# Reshaping a minibinder for a Sulfobacillus acetyltransferase

A glutamate sits on a strand of the GCN5-related N-acetyltransferase from Sulfobacillus acidophilus, sharing a surface with an acidic loop and a partly hydrophobic helix. Our 94-residue minibinder covers this site with its first and fifth helices.

Target: MVIREALASDRNALQSLYEELVSRNVLVTSTQIERFLKDDDNFLFVCDDSGLVLGTAQLGICMDAMFNNQPFAVVENVIVDSRHRRKGVGMRLLHHIETVCRARHCTKIMLVSGAERHGGHALFKRAGYVSDAMVGFKKYLGQSKGKGK

Starting binder: SAALEVLLDGMAQAVLVFKQYGVKEAEELEKAYEEAKEKSKGGYDEEGARKYMQALRKAAKVPEEEIKKLKFDDQQELMRFIRRVIAKFLEENN

Folding the sequences together gives this model.
């Protein structure tokens, strides 16, 4: 079981995972997957167990004007295959993300999670994320039918 | 260190991609990765990284001058370079 960056060959697995995460508006393309590798600040990770993709998470590193070239990070689109839960997949994804963020000297990692996603909340809390220090605001723009998360 | 772990993961990613595409130099790149990983158990090993970059240059057909520009004391620059080599390789072979 290893964490790696996604490749075009992961398209179908990512499509299925994201359809479990949100509504059926999901369209994953090989071109979009490969764009992550071209960008120094955006990463799409998968948990690979002998050719089976068990989960995925997305990381964005953002410039911060306040801390002398020390960025902040945003995590989105965390999903573990519902048939493979309790195998430590979520924790492996989050630990890998933290390692990348530390290497980039990020001062914080931020995410928001739907209020009803209790399993995800327990995962994030176990990974050291706090939920009671701030309020998250979200506004959907455009024609999206899913909540994005 | 986090920077060393990220660099080693980037090295492994390139091996995976080049093996997947049947690049003949992928075996030599894998050997260079395994040597760099072993030498790095006590901390970053610049000699191992330099050997790896020579193997990567041959596998990806990157000009020697691009390797000469690298700062081998900056592990994040080395990681960014590896990711860019992979991205360019995939663009040219997809």
């Amino acid at each position: 079981m290893v964490i790696r960056e996604a490749l075009a060959s992961d398209r179908n697995a990512l499509q299925s995972l994201y359809e479990e995460l949100v509504s059926r508006n999901v369209l994953v393309t090989s071109t979009q997957i490969e764009r992550f590798l071209k960008d120094d600040d955006n990463f799409l990770f998968v948990c690979d167990d002998s050719g089976l993709v068990l989960g995925t998470a997305q990381l964005g590193i953002c410039m911060d004007a306040m801390f002398n070239n020390q960025p902040f990070a945003v995590v989105e689109n965390v999903i573990v295959d519902s048939r493979h839960r309790r195998k430590g997949v979520g924790m492996r994804l989050l630990h890998h993300i933290e390692t990348v963020c530390r290497a980039r000297h990020c001062t914080k990692i931020m995410l928001v999670s739907g209020a009803e996603r209790h399993g995800g909340h327990a995962l994030f809390k176990r990974a050291g994320y706090v939920s009671d220090a701030m309020v998250g605001f979200k506004k959907y723009l455009g024609q999206s039918k899913g909540k994005g998360k | 260190s986090a920077a060393l772990e990220v660099l080693l993961d980037g090295m492994a990613q390139a091996v995976l991609v080049f093996k997947q595409y049947g690049v003949k130099e992928a075996e030599e790149l894998e050997k260079a990765y395994e040597e760099a990983k072993e030498k790095s158990k006590g901390g970053y090993d610049e000699e191992g990284a330099r050997k790896y970059m020579q193997a990567l240059r041959k596998a990806a057909k990157v000009p020697e001058e691009e390797i000469k520009k690298l700062k081998f004391d900056d592990q994040q620059e080395l990681m960014r370079f590896i990711r860019r080599v992979i991205a360019k390789f995939l663009e040219e072979n997809n």

Every structure and binding outcome here is computed rather than measured. Each trial mutates the current lead, the best binder so far, and is compared with it.

## Trial 1: Q76->R

Binder Q76, on helix 5, hydrogen-bonds to target H105 and the A103 backbone and rests against R104. Does Q76->R leave affinity intact?

Prediction: No, affinity drops.

The arginine pairs with target D40, but binder R84 loses its own salt bridge there. Repulsion from target R104 may add to the cost.

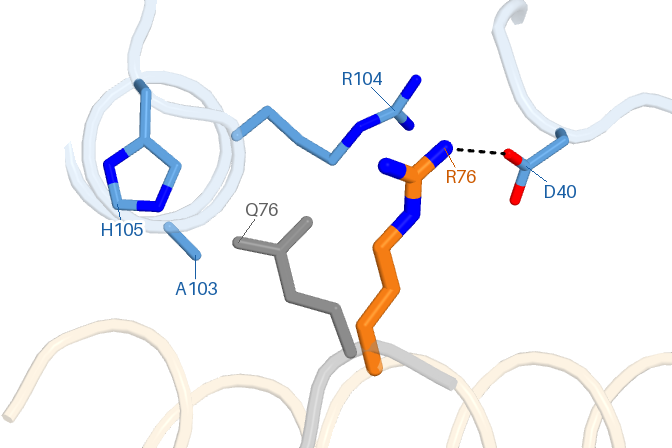
Q76->R (old side chain gray, new orange) beside target D40, A103, R104 and H105 (blue). Only one of the repeated predictions is pictured each time, with dashes for its possible hydrogen bonds; a bond that most other predictions lack is treated as absent in the text.

## Trial 2: R83->S

Binder R83, on helix 5, forms a salt bridge with target E5, touches F43 and hydrogen-bonds to the backbones of F36, D39 and N42. How would you describe the impact of R83->S?

Prediction: Strongly negative, most likely.

No reliable binding arrangement emerges. Serine is presumably too short to replace that network.

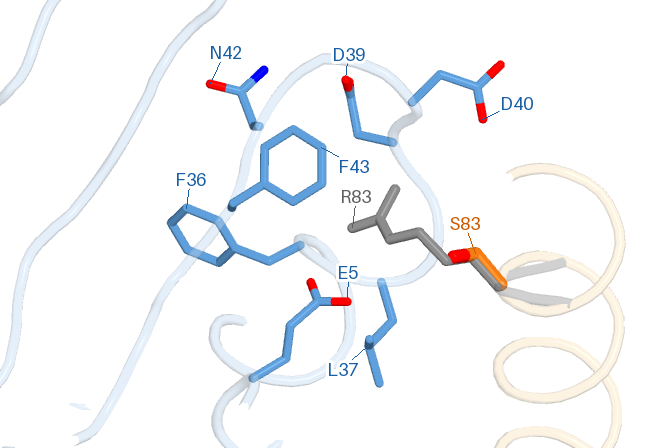
R83->S laid onto the earlier pose, near target E5, F36, D39 and N42.

## Trial 3: E5->A, V6->Q, Q76->E

On helix 1, binder E5 touches target T99, and binder V6 meets target T99, V100 and A103. Binder Q76 contacts target A103 through H105. After E5->A, V6->Q and Q76->E, is binding more or less avid?

Prediction: Far less avid, it seems.

The binder cannot be placed confidently. A polar glutamine may suit valine's greasy patch poorly, but no mutation can be singled out.

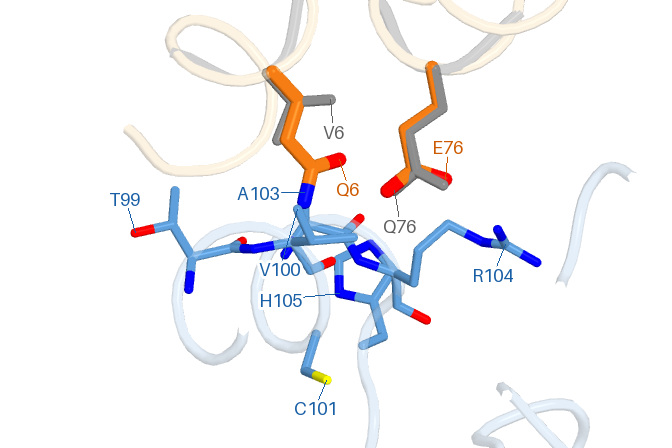
Q76->E and V6->Q laid onto the earlier pose, near target T99, V100, A103 and R104.

## Trial 4: R83->M

Binder R83 links target E5 with the backbone around D39. What is the effect of R83->M, in brief?

Prediction: Strongly negative.

The pose is again uncertain. A long side chain fails as serine does, suggesting that arginine's charge and hydrogen-bond donors matter.

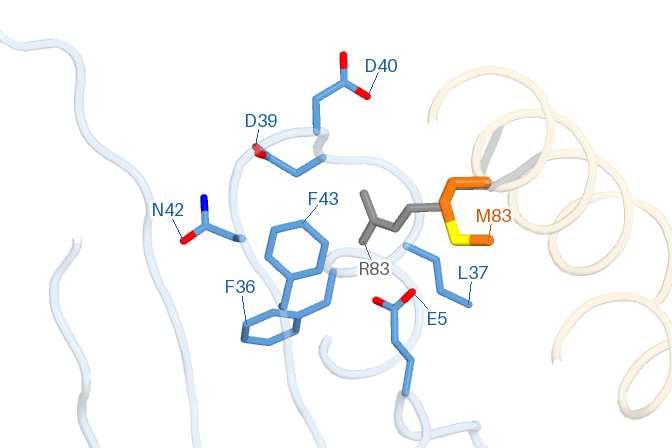
R83->M laid onto the earlier pose, near target E5, D39 and F43.

## Trial 5: G10->K

Binder G10, on helix 1, has no lasting contact with the target. How would you summarise the consequence of G10->K?

Prediction: Enhanced binding.

Lysine forms a salt bridge with target E5 and may also steady the helix better than glycine. K10 joins the current lead.

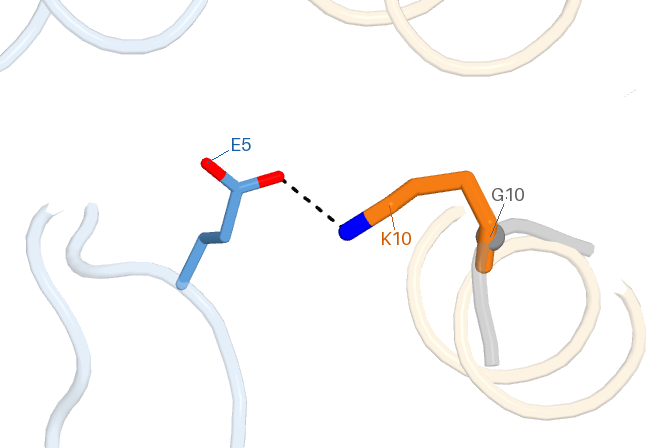
G10->K beside target E5.

## Trial 6: R80->H

Binder R80, on helix 5, lies against target D40 and near the positive R104. Is R80->H better, worse or the same as the current lead?

Prediction: Worse.

Histidine touches and hydrogen-bonds to target D40. The contacts leave the decline unexplained.

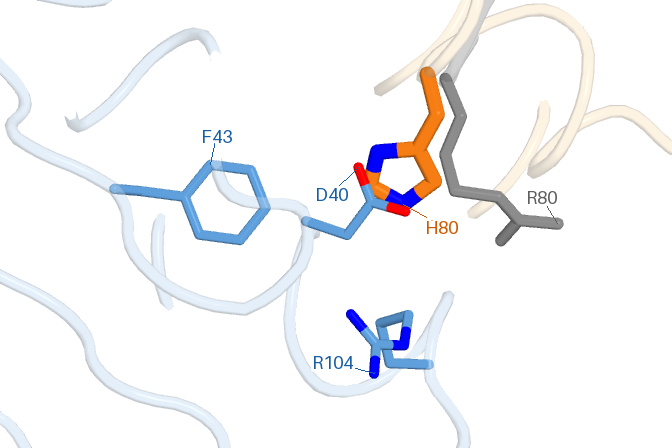
R80->H beside target D40, F43 and R104.

## Trial 7: A2->Y, Q13->K, Q76->F

On helix 1, binder A2 touches target R102 and A103, and binder Q13 hydrogen-bonds to the target E5 backbone. Binder Q76 now only rests on target A103. Do A2->Y, Q13->K and Q76->F leave affinity intact?

Prediction: No, affinity drops sharply.

No dependable pose results. Two aromatic rings might crowd target A103, though the effects cannot be separated.

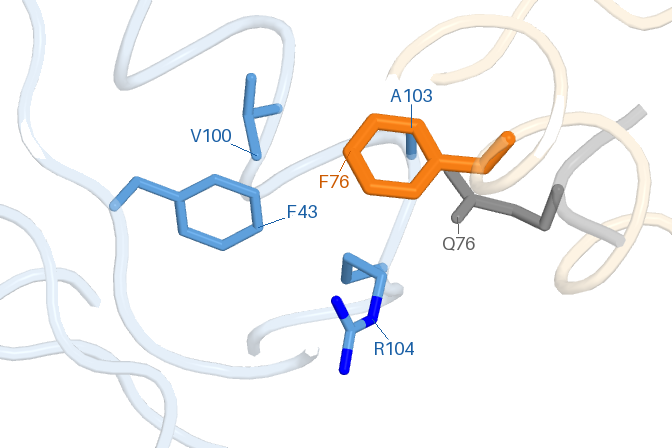
Q76->F beside target F43, V100, A103 and R104.

## Trial 8: R80->F

Binder R80 still sits by target D40 and R104. How would you describe the impact of R80->F?

Prediction: Negligible, most likely.

The ring settles against target D40, F43 and R104, perhaps trading charge attraction for packing. The current lead keeps R80.

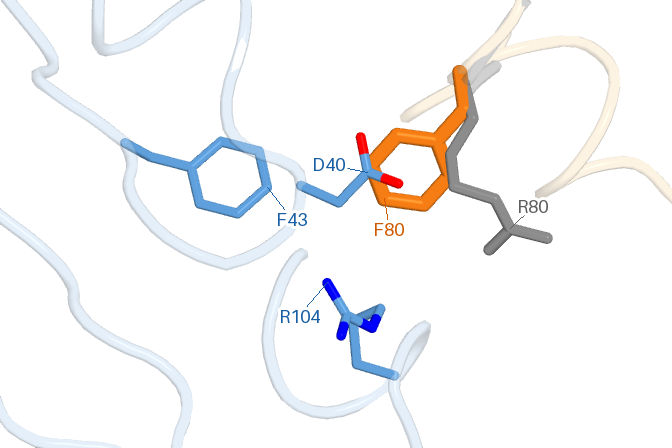
R80->F beside target D40, F43 and R104.

## Trial 9: D9->N

Binder D9, on helix 1, leans on target H96. After D9->N, is binding more or less avid?

Prediction: More avid, it seems.

Asparagine keeps that contact and hydrogen-bonds to the target I3 backbone. Unlike aspartate, its amide can donate a hydrogen bond, the likely advantage. N9 is carried forward.

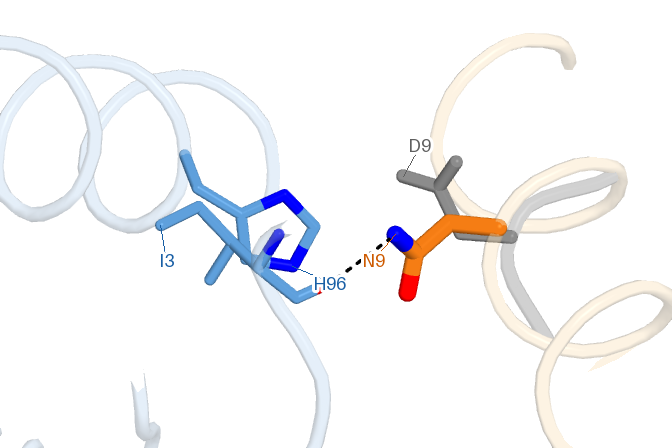
D9->N beside target I3 and H96.

## Trial 10: V23->G, Q75->P, Q76->M

Binder V23, in a loop, and Q75, on helix 5, lack stable target contacts, while Q76 touches target A103. What is the effect of V23->G, Q75->P and Q76->M?

Prediction: Positive.

Methionine lies along target A103 and R104, while the glycine and proline stay off the interface. Binder L90 replaces binder V17 against target L7. Flexible nonpolar packing may help, but the credit belongs to the trio, and all three are kept.

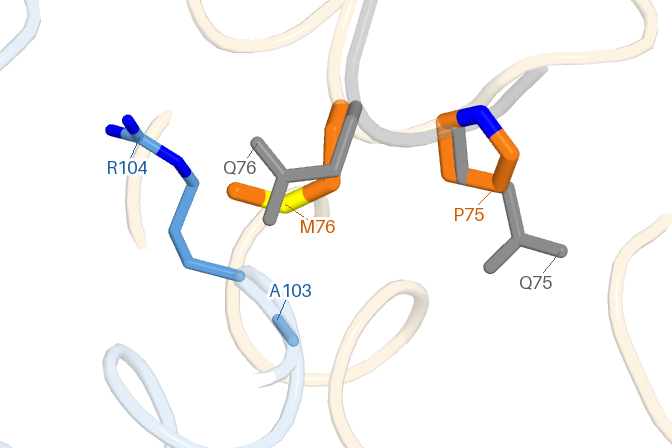
Q76->M and Q75->P, with target A103 and R104.

## Trial 11: R80->F

In this updated lead, binder R80 remains by target D40 and R104. How would you summarise R80->F here?

Prediction: Reduced binding.

The ring meets target F43, V100, A103 and R104, while binder A2 moves from target R102 and A103 to T99. A previously neutral mutation now carries a cost, possibly because it displaces helix 1.

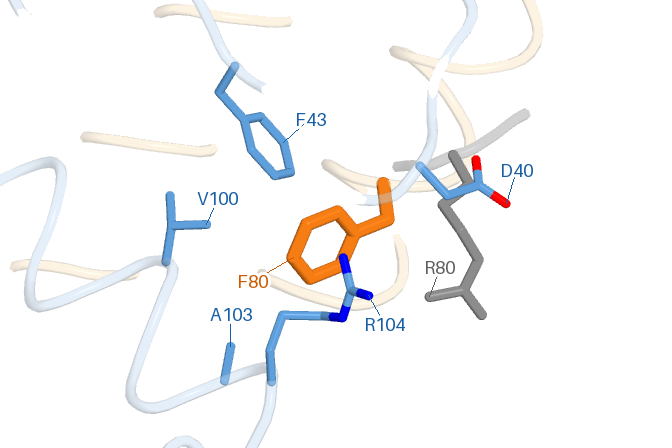
R80->F beside target D40, F43, V100, A103 and R104.

## Trial 12: N9->D

Binder N9 engages target H96 and the I3 backbone. Is N9->D better, worse or the same as the current lead?

Prediction: Worse.

Aspartate retains only the target H96 contact, supporting the idea that the backbone hydrogen bond matters.

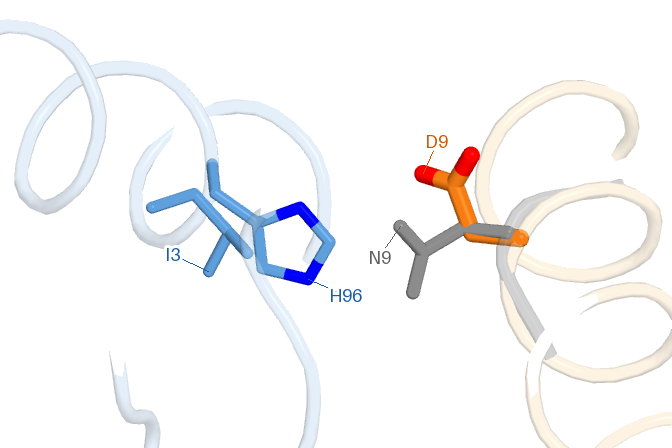
N9->D beside target I3 and H96.

## Trial 13: A3->E, Q13->H, R80->F

Binder A3, on helix 1, grazes target A103. Binder Q13 touches target R4 and E5, bonding to the latter's backbone, and binder R80 meets target D40. Do A3->E, Q13->H and R80->F leave affinity intact?

Prediction: No, affinity drops.

The binder shifts. Its glutamate brushes target T99, its histidine touches target R4, E5 and L7 without the backbone bond, and its phenylalanine sits as in trial 11. R80->F alone could explain the decline.

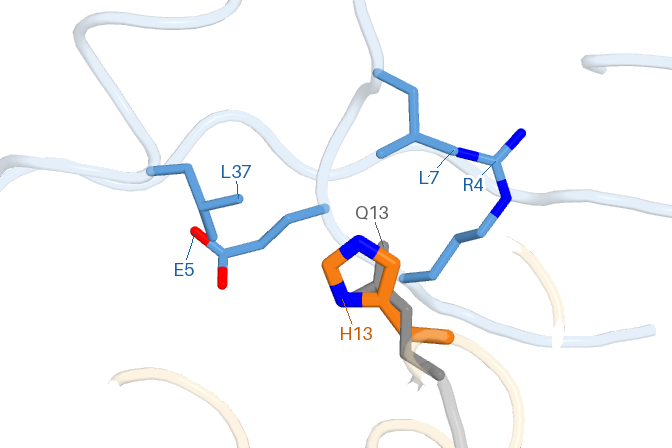
Q13->H beside target R4, E5, L7 and L37.

## Trial 14: Q13->E

Binder Q13 holds a neutral amide against target R4 and E5. How would you describe the impact of Q13->E?

Prediction: Negative, most likely.

The backbone hydrogen bond survives, but the new negative charge lies near target E5 and probably repels it. Binder L90 also leaves target L7.

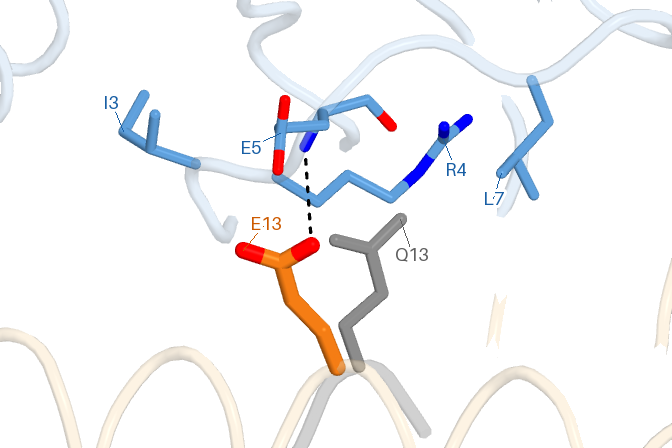
Q13->E beside target I3, R4, E5 and L7.

## Trial 15: M79->F

Binder M79, on helix 5, only skims target F43. After M79->F, is binding more or less avid?

Prediction: Apparently neither; binding looks unchanged.

The two rings meet, but binder R83 loses its bond to the target N42 backbone, perhaps cancelling the gain. M79 stays.

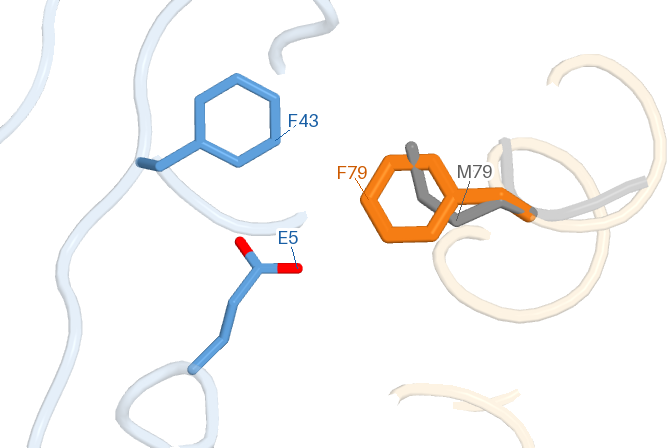
M79->F beside target E5 and F43.

## Trial 16: A3->E

Binder A3 just reaches target A103. What is the effect of A3->E alone?

Prediction: Neutral.

Glutamate makes fuller contact with target A103 but finds no charged partner, which may be why little changes. A3 stays.

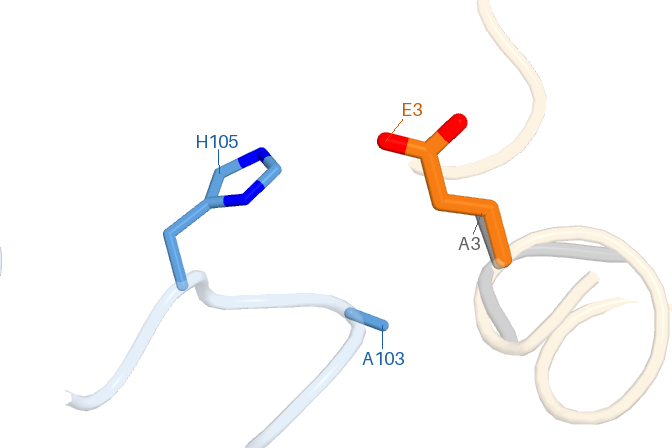
A3->E beside target A103 and H105.

## Trial 17: A3->E, D74->N, M79->F

Binder A3 and M79 lightly touch target A103 and F43 respectively, while binder D74, in a loop, has no regular target partner. How would you summarise A3->E, D74->N and M79->F together?

Prediction: Unaltered binding.

Both light contacts become fuller, apparently to no net benefit, and the asparagine remains unengaged. None is kept.

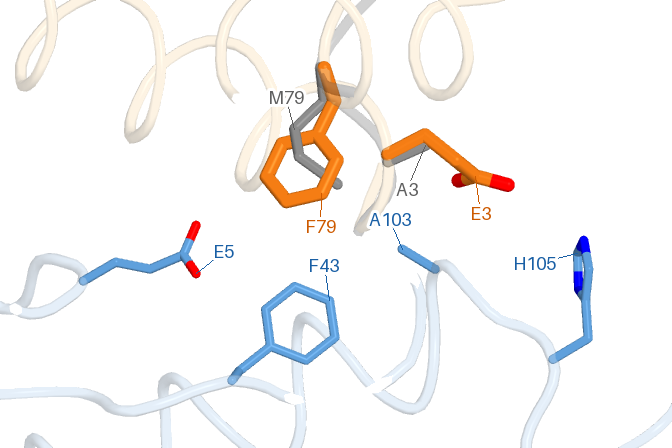
M79->F and A3->E beside target E5, F43, A103 and H105.

## Trial 18: A2->H, K10->Y, M76->R

Binder A2 touches target R102 and A103, binder K10 pairs with target E5, and binder M76 covers target A103 and R104. With A2->H, K10->Y and M76->R, is binding better, worse or the same?

Prediction: Far worse.

Histidine sits at target H95, tyrosine exchanges the target E5 salt bridge for a hydrogen bond, and arginine retains only target A103. Each could contribute.

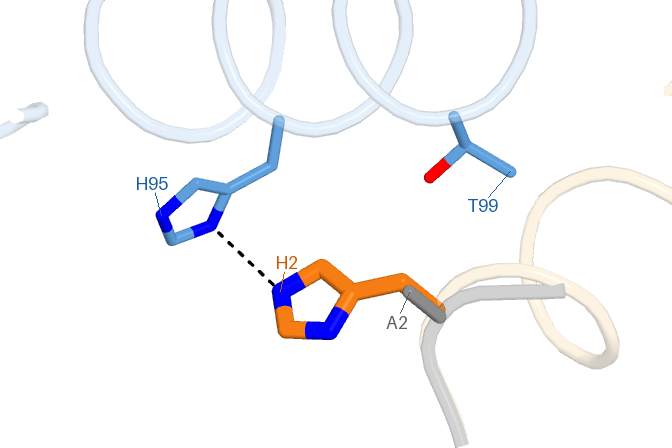
A2->H near target H95 and T99, with the old binder laid onto the new pose.

## The final design

The best design comes from trial 10 and carries D9->N, G10->K, V23->G, Q75->P and Q76->M. It is predicted to bind far better than the starting binder, with a confidently modelled interface.

Final binder: SAALEVLLNKMAQAVLVFKQYGGKEAEELEKAYEEAKEKSKGGYDEEGARKYMQALRKAAKVPEEEIKKLKFDDPMELMRFIRRVIAKFLEENN

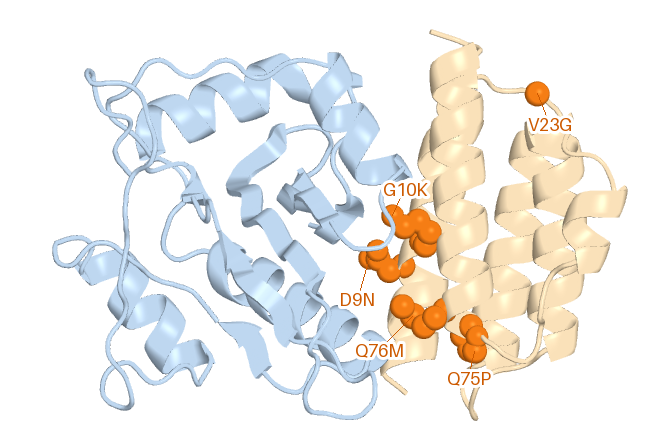
The final complex, target pale blue and binder pale orange, with mutated side chains as orange spheres.

## What this target wants

The predictions favor positive charge around target E5: lysine at binder position 10 and, above all, arginine at 83, which also bonds to the target backbone. Along the target strand they favor neutral amides, binder N9 and Q13, over their acidic counterparts.

Against the target helix, the favored design uses small side chains at binder positions 2 and 6 and methionine at 76, though the evidence for these comes from combined mutations. At binder position 80, neither ring tried improves on arginine.

The predictions argue against replacing binder R83, putting acids at binder positions 9 or 13, or putting arginine at 76. Extra packing from binder positions 3 and 79 is tolerated but brings no expected gain.